Biochemist: The target is C-type lectin domain family 2 member A, from Laurasiatheria: MECPEKWIGARDKCFYFSDDTRNWTASRRFCSSQRSELAQIDTPEDMKFLKMCTGTSMHWIGLSRALGESWRWTDGATFNAWFEISGNGLFAFLNTDGVSSSRGLVDIKWICSKPRF

The starting antibody Fv is: VH: DVQLQESGPSLVKPSQTLSLTCSVTGDSDNSGELSWIRKFPGNRLEYMGFVTPDGRTDYNPSLKSRISITRDTSKNQYYLDLNSVTTEDTATYYCANGDLDYWGQGTLVTVSA VL: DIVLTQSPATLSVTPGNSVSLSCRASQSVSSFLHWYQQKSHESPRLLIKYASHLDSGIPSRFSGSGSGTDFTLSINSVETEDFGMYFCQQSYENPDTFGGGTKLEIK

Predicted starting complex, target first:
């Protein structure tokens, strides 16, 4: 129920904020090794918390798409577009201005999430 | 680190197809878009297009009728074919990853009779 | 296509002084603007990603700023290894486009 050491609890989730940088796929693999996903952002409260914690740093989150297809969360759920994702990339990251996209090969920090309870 | 290296002929005759290979080695994590960029004499850079890990492509509209970018995942190699070349296609050709943060060394291709 | 206009075309500087290089986009590219250095006979090297984020291993004397259409690369206390070409690139809209470059040379 409580979040593991180094994870930060917020409402119904535990979040891990990396100190290291990796591309999107390697970041996802790290989160999977922790029995988690790249960050799921389900509510405005989640978004507000994550923006507060990340400051000006870029962080991978759990959204991706194939070229020409809709965004999906790493657990397979279709993204219902409740926030904008800027750019024409295939992998989403949290930035100062909101959520942006890239081709996923740049090394940046990442966020993992998993259920708290 | 990821390393990219272009290979292919340095001289191609007009109207022929320019064919280049990009070989990728190192810690690639399969996020895996590969781009081709060329630099003309006079330092003008032109983005040519990319191929995704699943083989989908998006090409610069100016080249769309002549370009093909493909991959062979078993060899970790990527290919550029540019058809019907003219002397205006003389350039140094680079492959780079999808965010253009890793580039090959570049290969000069001259199109001349 | 989004046109990126870099100025000045050539910038002469004495090592130890600071410089700023400009890149102006023909329409907004948000923060999807990246800066590269290219020295003679070398491949482009990414310096700044997403307008202001230093790439790994790039000296802190480099910095980037701007959003929308106006972007600046700044080099504080230029070193002799900094001379060469500098390009901006946008990744906001297909096709990606590059600026015409600024040559940084010794005064």
């Amino acid at each position: 129920m409580e979040c593991p050491e180094k994870w930060i609890g917020a409402r119904d989730k535990c979040f891990y904020f990396s100190d290291d940088t990796r591309n999107w796929t390697a970041s996802r693999r790290f989160c999977s090794s922790q029995r988690s996903e790249l960050a799921q952002i389900d509510t405005p409260e989640d978004m507000k918390f994550l923006k507060m914690c990340t400051g000006t740093s870029m962080h991978w989150i759990g959204l991706s798409r194939a070229l020409g297809e809709s965004w999906r969360w790493t657990d397979g759920a279709t993204f219902n577009a409740w926030f904008e994702i800027s750019g024409n990339g295939l992998f989403a990251f949290l930035n100062t201005d909101g959520v942006s996209s890239s081709r996923g090969l740049v090394d940046i920090k990442w966020i993992c999430s998993k259920p708290r309870f | 680190d990821v390393q990219l290296q272009e290979s292919g002929p340095s001289l191609v005759k007009p109207s022929q197809t320019l064919s280049l290979t990009c070989s990728v080695t190192g810690d690639s994590d399969n996020s895996g878009e590969l781009s081709w960029i060329r630099k003309f004499p006079g330092n003008r850079l032109e983005y040519m297009g990319f191929v995704t890990p699943d083989g989908r492509t998006d090409y610069n509209p100016s080249l769309k009728s002549r370009i093909s970018i493909t991959r062979d995942t078993s060899k970790n190699q990527y290919y550029l074919d540019l058809n019907s070349v003219t002397t205006e296609d003389t350039a140094t050709y680079y492959c780079a990853n999808g965010d253009l943060d890793y580039w090959g060394q570049g290969t000069l291709v001259t199109v001349s009779a | 296509d989004i046109v990126l206009t870099q100025s000045p075309a050539t910038l002469s500087v004495t090592p130890g002084n600071s410089v700023s290089l400009s890149c102006r986009a023909s329409q907004s590219v948000s923060s999807f603007l990246h800066w590269y250095q290219q020295k003679s006979h070398e491949s482009p090297r990414l310096l700044i990603k997403y307008a202001s984020h230093l790439d790994s291993g790039i000296p802190s004397r480099f910095s980037g700023s701007g959003s929308g259409t106006d972007f600046t690369l700044s080099i504080n206390s230029v070193e002799t290894e900094d001379f060469g070409m500098y390009f901006c690139q946008q990744s906001y809209e297909n096709p990606d486009t590059f600026g015409g470059g600024t040559k940084l040379e010794i005064k």

Structural biologist: All the structures here are computed models, and the binding outcomes are predicted from them rather than measured.

Biochemist: Numbering each chain sequentially, what happens with heavy-chain F50E, R56T and D99Q?

Structural biologist: Heavy-chain Phe50 rests against target Leu67 and Arg103, while heavy-chain Arg56 contacts Leu67 and pairs with target Glu69. Heavy-chain Asp99 hydrogen-bonds to the target's Ser102 and its backbone from Arg103 through Val106. The candidate shows a large predicted loss against the starting design. No reliable binding arrangement emerges, perhaps because so many contacts are disturbed together.

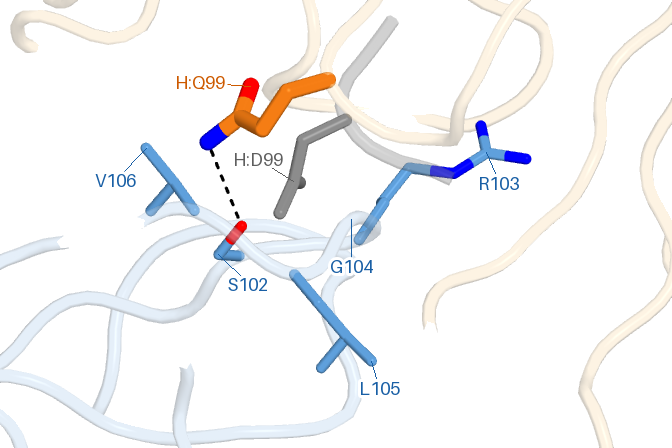
Heavy-chain D99Q is shown beside target Ser102 through Val106, with the old side chain gray, the new one orange and target residues blue. These views use one predicted model apiece and draw its polar contacts as dashes; some don't hold up in repeat predictions, and the text doesn't count them.

Biochemist: What about heavy-chain G98K with light-chain Y50N and D96P?

Structural biologist: Target Arg103 makes a hydrogen bond to the backbone of heavy-chain Gly98 and a salt bridge to light-chain Asp96. Light-chain Tyr50 lies against target Met58 and Phe93. Again the predicted loss is large, and the antibody's placement is uncertain. Removing both a charge partner and an aromatic surface may explain it.

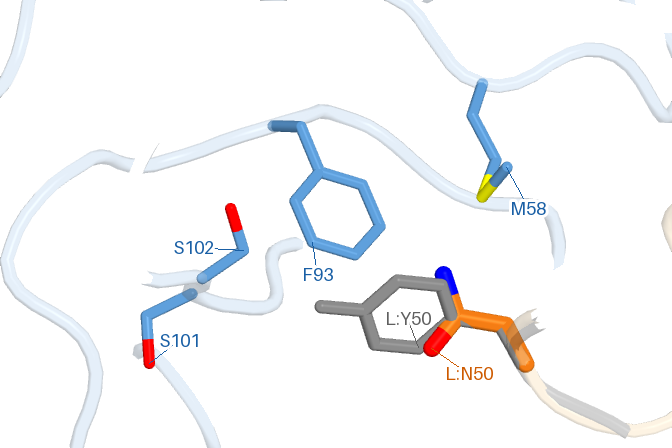
Light-chain Y50N is overlaid on the earlier design's pose, near target Met58 and Phe93.

Biochemist: How do heavy-chain S31T and S35E fare with light-chain Y50F?

Structural biologist: Heavy-chain Ser31 grazes target Thr25 and Leu105, heavy-chain Ser35 has no consistent contact, and light-chain Tyr50 covers target Met58 and Phe93. Predicted binding is essentially unchanged, so the starting design remains the current lead. The threonine hydrogen-bonds to Thr25, the glutamate brushes target Arg103, and the phenylalanine keeps the tyrosine's packing. That suggests the ring matters more than its hydroxyl.

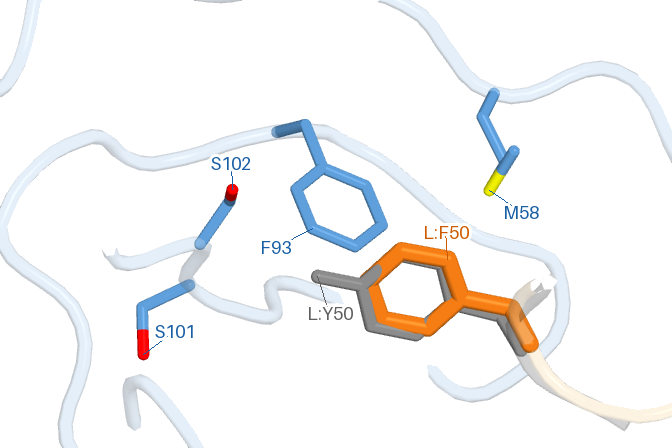
Light-chain Y50F is shown with target Met58, Phe93, Ser101 and Ser102.

Biochemist: And heavy-chain E33D with light-chain F32L and Y50R?

Structural biologist: Heavy-chain Glu33 touches target Leu90 and forms a salt bridge with Arg103. Light-chain Phe32 lies over target Ser86, Gly87 and Ser100, and light-chain Tyr50 over Met58 and Phe93. A large predicted loss follows, with no dependable model of the complex. Arginine may suit that hydrophobic patch poorly, though the other mutations could contribute.

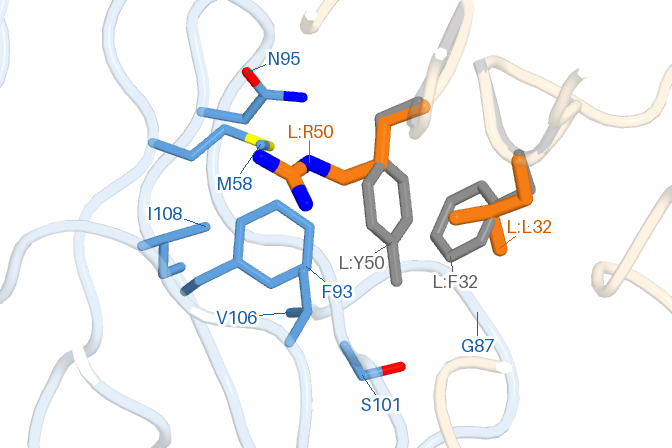
Light-chain F32L and Y50R are overlaid on the earlier design's pose, near target Met58, Gly87 and Phe93.

Biochemist: What does heavy-chain S31E do alone?

Structural biologist: The serine only skims target Thr25 and Leu105. Replacing it gives a predicted loss. The glutamate settles against Thr25, and heavy-chain Thr52 picks up target Leu90, so the contacts don't explain the result.

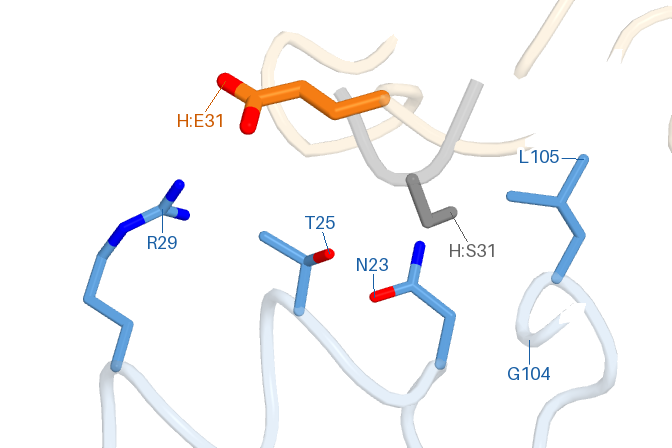
Heavy-chain S31E is shown with target Asn23, Thr25, Arg29 and Leu105.

Biochemist: Suppose heavy-chain S31K and T57D are combined with light-chain Y50H?

Structural biologist: Heavy-chain Ser31 is marginal, as is heavy-chain Thr57 beside target Leu67, whereas light-chain Tyr50 sits against target Met58 and Phe93. This candidate suffers a large predicted loss and cannot be placed with confidence. Histidine, being smaller and more polar, may cover the patch less well, but its effect isn't isolated.

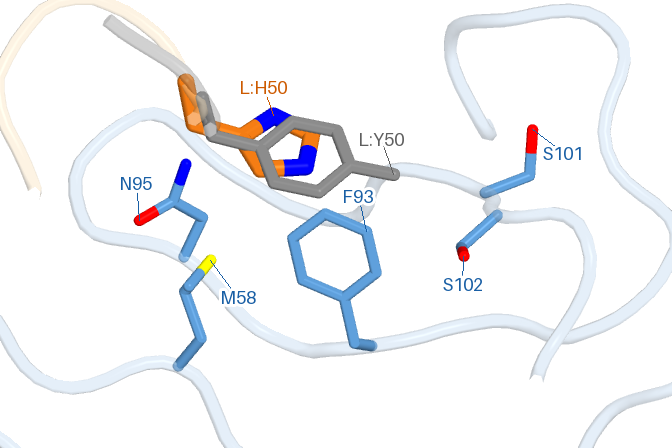
Light-chain Y50H is shown with target Met58, Phe93 and Asn95.

Biochemist: What about heavy-chain G98W by itself?

Structural biologist: The glycine's backbone hydrogen-bonds to target Arg103. Tryptophan brings a large predicted loss, leaving no trustworthy contacts to inspect. There is probably too little room for its rings, or the antibody loop needs a conformation that glycine adopts more easily.

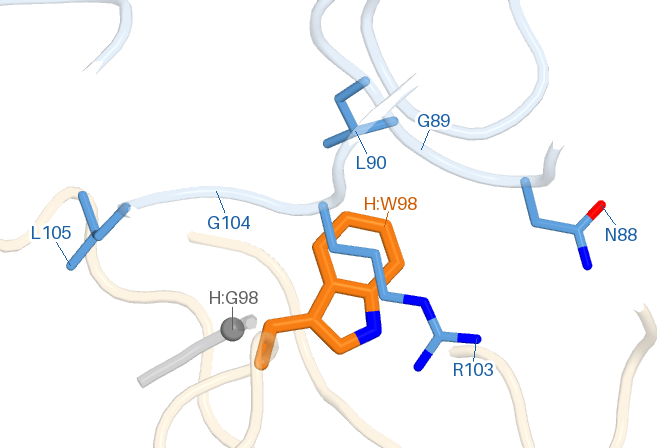
Heavy-chain G98W is shown with target Asn88, Leu90, Arg103 and Leu105.

Biochemist: And light-chain Y50N by itself?

Structural biologist: This replaces the ring lying on target Met58 and Phe93, and that is enough for a large predicted loss. The binding geometry becomes uncertain. Since phenylalanine preserves the packing, I infer that this patch needs a broad hydrophobic face, which asparagine lacks.

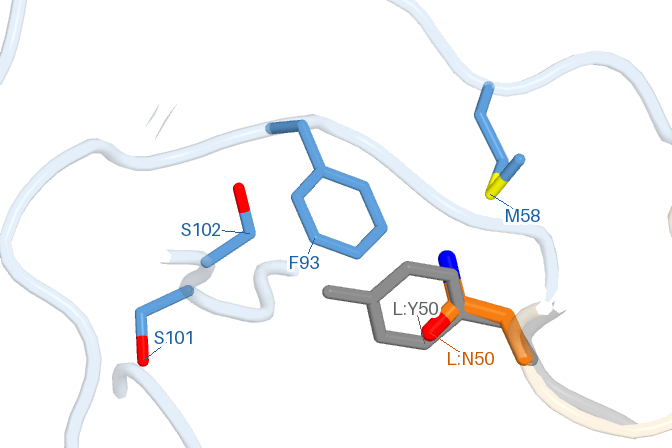
Light-chain Y50N is superimposed on the earlier design's pose, beside target Met58, Phe93, Ser101 and Ser102.

Biochemist: How does heavy-chain G98E compare with the current lead?

Structural biologist: It alters the same glycine that bonds to target Arg103. There is a predicted loss, though less severe than with tryptophan, and again no well-defined complex. Even a charge complementary to arginine doesn't help, which points to a constraint on space or backbone shape.

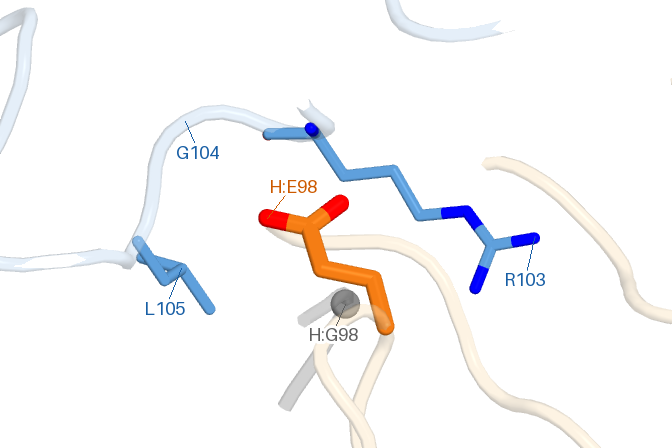
Heavy-chain G98E is shown with target Arg103, Gly104 and Leu105.

Biochemist: What comes of heavy-chain F50L and D101Q with light-chain S30R?

Structural biologist: Heavy-chain Phe50 leans on target Leu67 and Arg103, heavy-chain Asp101 just reaches target Leu105, and light-chain Ser30 has no lasting contact. The result is a predicted gain, and all three mutations enter the current lead. The new arginine forms a salt bridge with target Glu84, while the glutamine lightly touches target Leu105 through Asp107. The leucine scarcely reaches the phenylalanine's partners, and heavy-chain Asp99 loses its packing against target Val106. The salt bridge may outweigh the thinner packing, but no mutation can be credited alone.

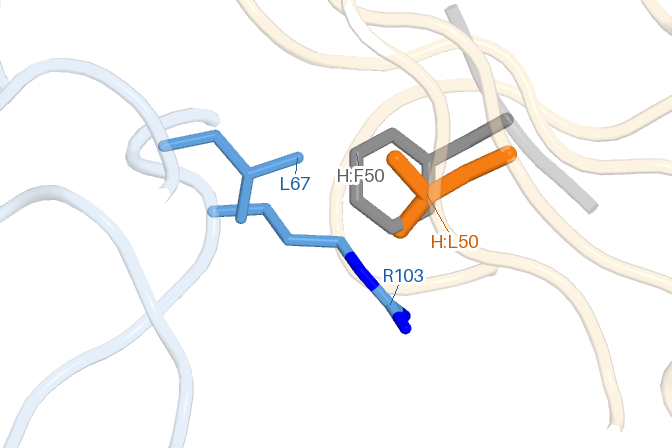
Heavy-chain F50L is shown with target Leu67 and Arg103.

Biochemist: From there, what about heavy-chain E33P and L50F with light-chain Y92N?

Structural biologist: Heavy-chain Glu33 contacts target Leu90 and pairs with Arg103. Heavy-chain Leu50 is only loosely against target Leu67 and Arg103, and light-chain Tyr92 grazes target Ser86 through Asn88. Together the mutations yield a predicted gain, making this the current lead. Proline nestles against Arg103, the restored phenylalanine recovers its packing, and asparagine brushes Asn88. The salt bridges from heavy-chain Glu33 and light-chain Arg30 both disappear, so better packing or a stiffer loop may be compensating.

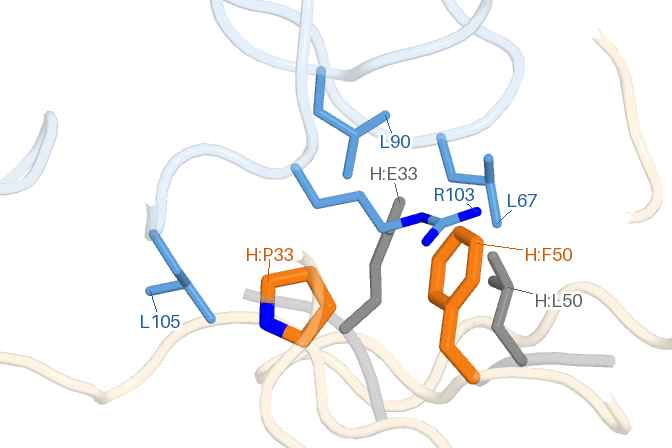
Heavy-chain E33P and L50F are shown with target Leu67, Leu90, Arg103 and Leu105.

Biochemist: What does heavy-chain D99P do?

Structural biologist: The aspartate hydrogen-bonds to target Ser102 and the backbone from Arg103 through Val106. Swapping it causes a large predicted loss. Proline touches target Gly104 and Val106 but makes none of those bonds. Heavy-chain Asn97 also loses target Leu105, and heavy-chain Gly98 its bond to Arg103. A carboxylate is well suited to gathering backbone amides, so the aspartate likely anchors this whole loop, which proline may also distort.

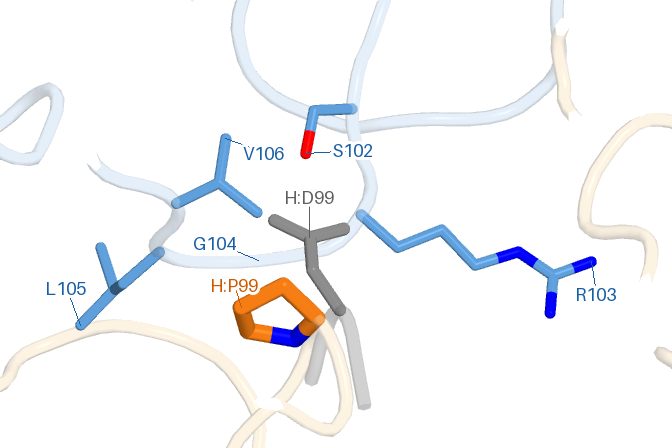
Heavy-chain D99P is shown with target Ser102 through Val106.

Biochemist: And heavy-chain T52Y and D99E with light-chain D96Q?

Structural biologist: Heavy-chain Thr52 rests on target Leu67, heavy-chain Asp99 holds that hydrogen-bond network, and light-chain Asp96 pairs with target Arg103. The predicted loss is large, with no convincing fit to the target. Glutamate keeps the charge but may be too long for the network. The bulky tyrosine or the missing light-chain charge could also be responsible.

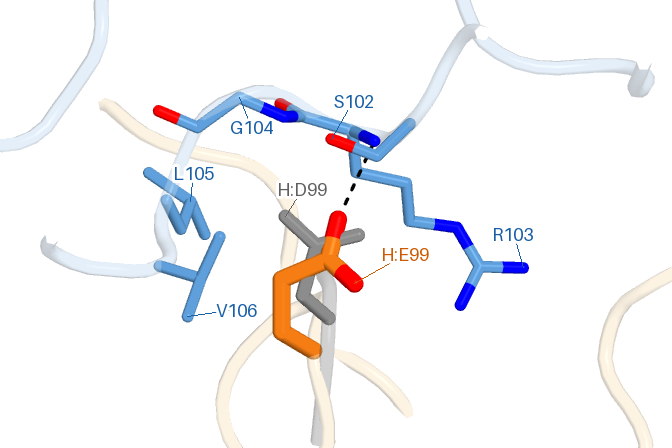
Heavy-chain D99E is shown with target Ser102 through Val106.

Biochemist: How about light-chain S31G?

Structural biologist: That serine hydrogen-bonds to target Asp97. Predicted binding stays about level, and the current lead is kept. Glycine makes no stable contact, while heavy-chain Gln101 gains a hydrogen bond to target Asp107. Perhaps the serine's bond contributes little, or the new one offsets it.

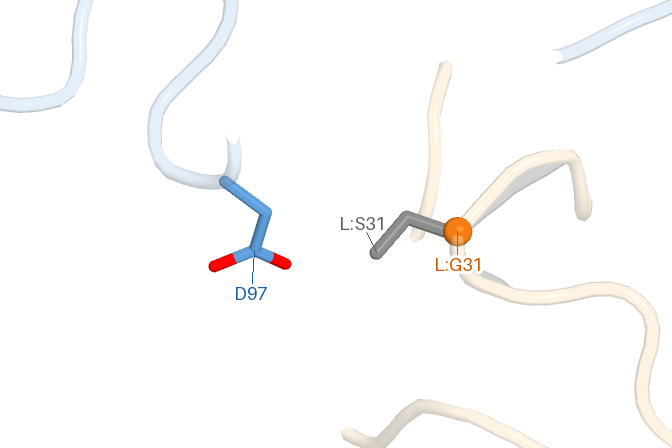
Light-chain S31G is shown with target Asp97.

Biochemist: What happens with heavy-chain P33N and D99N plus light-chain R30H?

Structural biologist: Heavy-chain Pro33 sits against target Arg103, heavy-chain Asp99 grips target Ser102 through Val106, and light-chain Arg30 touches target Ser86. This combination produces a large predicted loss, and its contacts can't be assigned reliably. Asparagine matches aspartate's size but trades an acceptor for a donor and drops the charge, which could upset the network. The other mutations remain possible causes.

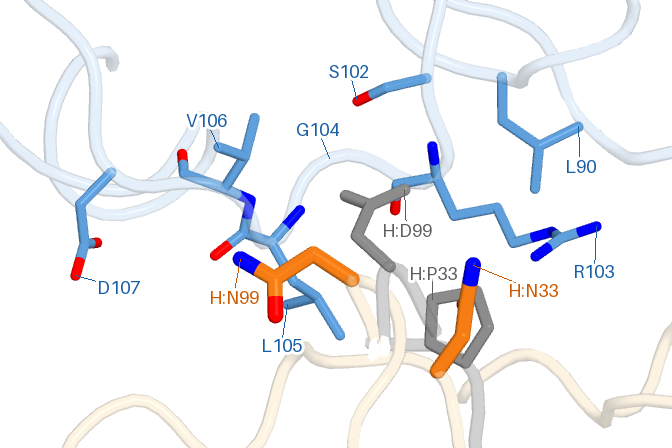
Heavy-chain D99N and P33N are overlaid on the earlier design's pose, near target Leu90 and Ser102 through Asp107.

Biochemist: What of heavy-chain N30S and G98W with light-chain R30P?

Structural biologist: Heavy-chain Asn30 makes glancing contact with target Asn23 and Leu105, heavy-chain Gly98 bonds to target Arg103, and light-chain Arg30 lies against target Ser86. The outcome is a large predicted loss, without a settled binding position. Heavy-chain G98W is the likeliest cause, given its effect alone in the starting design.

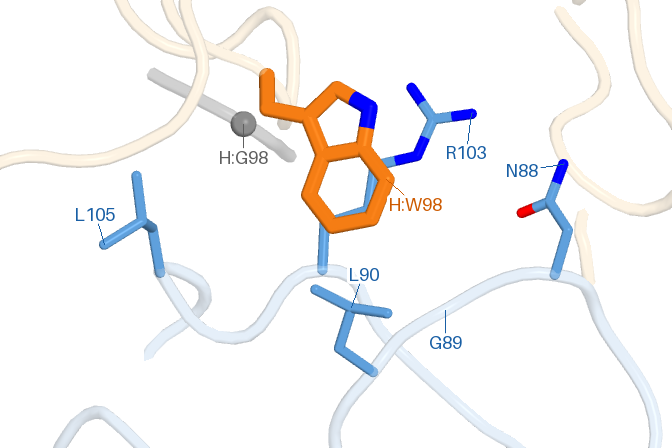
Heavy-chain G98W is shown with target Asn88, Gly89, Leu90, Arg103 and Leu105.

Biochemist: And light-chain F32N?

Structural biologist: The phenylalanine covers target Ser86, Gly87 and Ser100. Asparagine gives a predicted gain and joins the current lead. It hydrogen-bonds to Ser86, and light-chain Ser91 gains a bond between its backbone and that of target Asn88. Light-chain Arg30 regains its salt bridge with target Glu84, and heavy-chain Asp58 now meets target Leu67. A smaller, polar side chain probably suits this polar surface and lets the neighbouring loops settle closer.

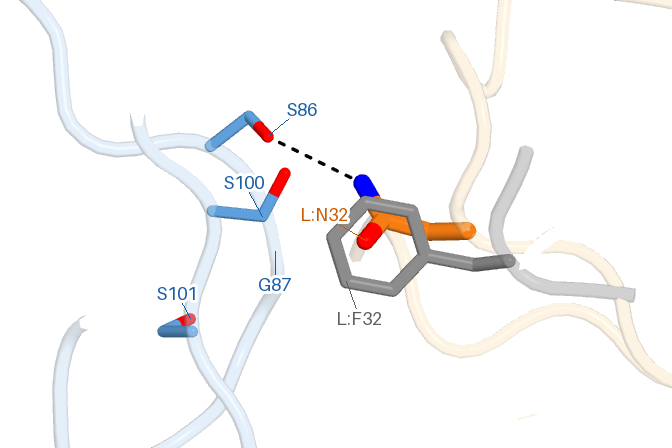
Light-chain F32N is shown with target Ser86, Gly87, Ser100 and Ser101.

Biochemist: Which candidate is best overall?

Structural biologist: That one, with a large predicted gain over the start and a confidently modelled interface. It carries heavy-chain E33P and D101Q and light-chain S30R, F32N and Y92N, with heavy-chain Phe50 restored.

Its sequence is: VH: DVQLQESGPSLVKPSQTLSLTCSVTGDSDNSGPLSWIRKFPGNRLEYMGFVTPDGRTDYNPSLKSRISITRDTSKNQYYLDLNSVTTEDTATYYCANGDLQYWGQGTLVTVSA VL: DIVLTQSPATLSVTPGNSVSLSCRASQSVRSNLHWYQQKSHESPRLLIKYASHLDSGIPSRFSGSGSGTDFTLSINSVETEDFGMYFCQQSNENPDTFGGGTKLEIK

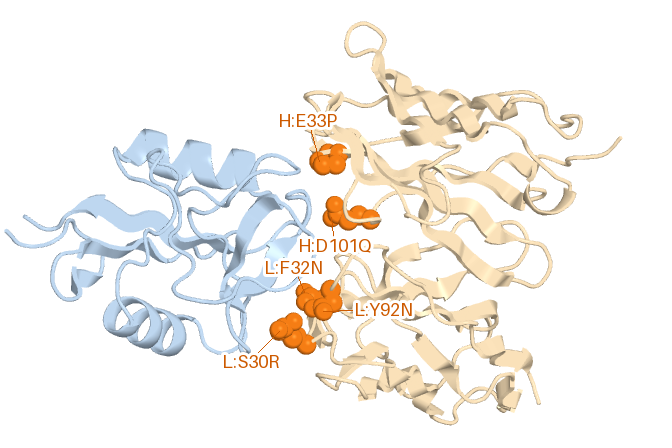
The whole final complex is shown with the target pale blue, the binder pale orange and side chains that differ from the start as orange spheres.

Biochemist: So what does this target want from a binder?

Structural biologist: The predictions favor a close grip on the target's Ser102 to Val106 stretch, with heavy-chain Asp99 supplying a short carboxylate and heavy-chain Gly98 keeping the neighbouring position free of a side chain. Target Arg103 also meets the negative charge of light-chain Asp96 and the ring of heavy-chain Phe50, although neither is tested alone. The target's Met58 and Phe93 favor an aromatic ring at light-chain position 50, either tyrosine or apparently phenylalanine.

Near target Ser86, the small, polar light-chain Asn32 is preferred to phenylalanine. Light-chain Arg30 and Asn92 and heavy-chain Pro33 and Gln101 are supported only as parts of combinations. The predictions argue against replacing heavy-chain Asp99, enlarging heavy-chain Gly98, putting glutamate at heavy-chain position 31, or trading light-chain Tyr50 for a small polar residue.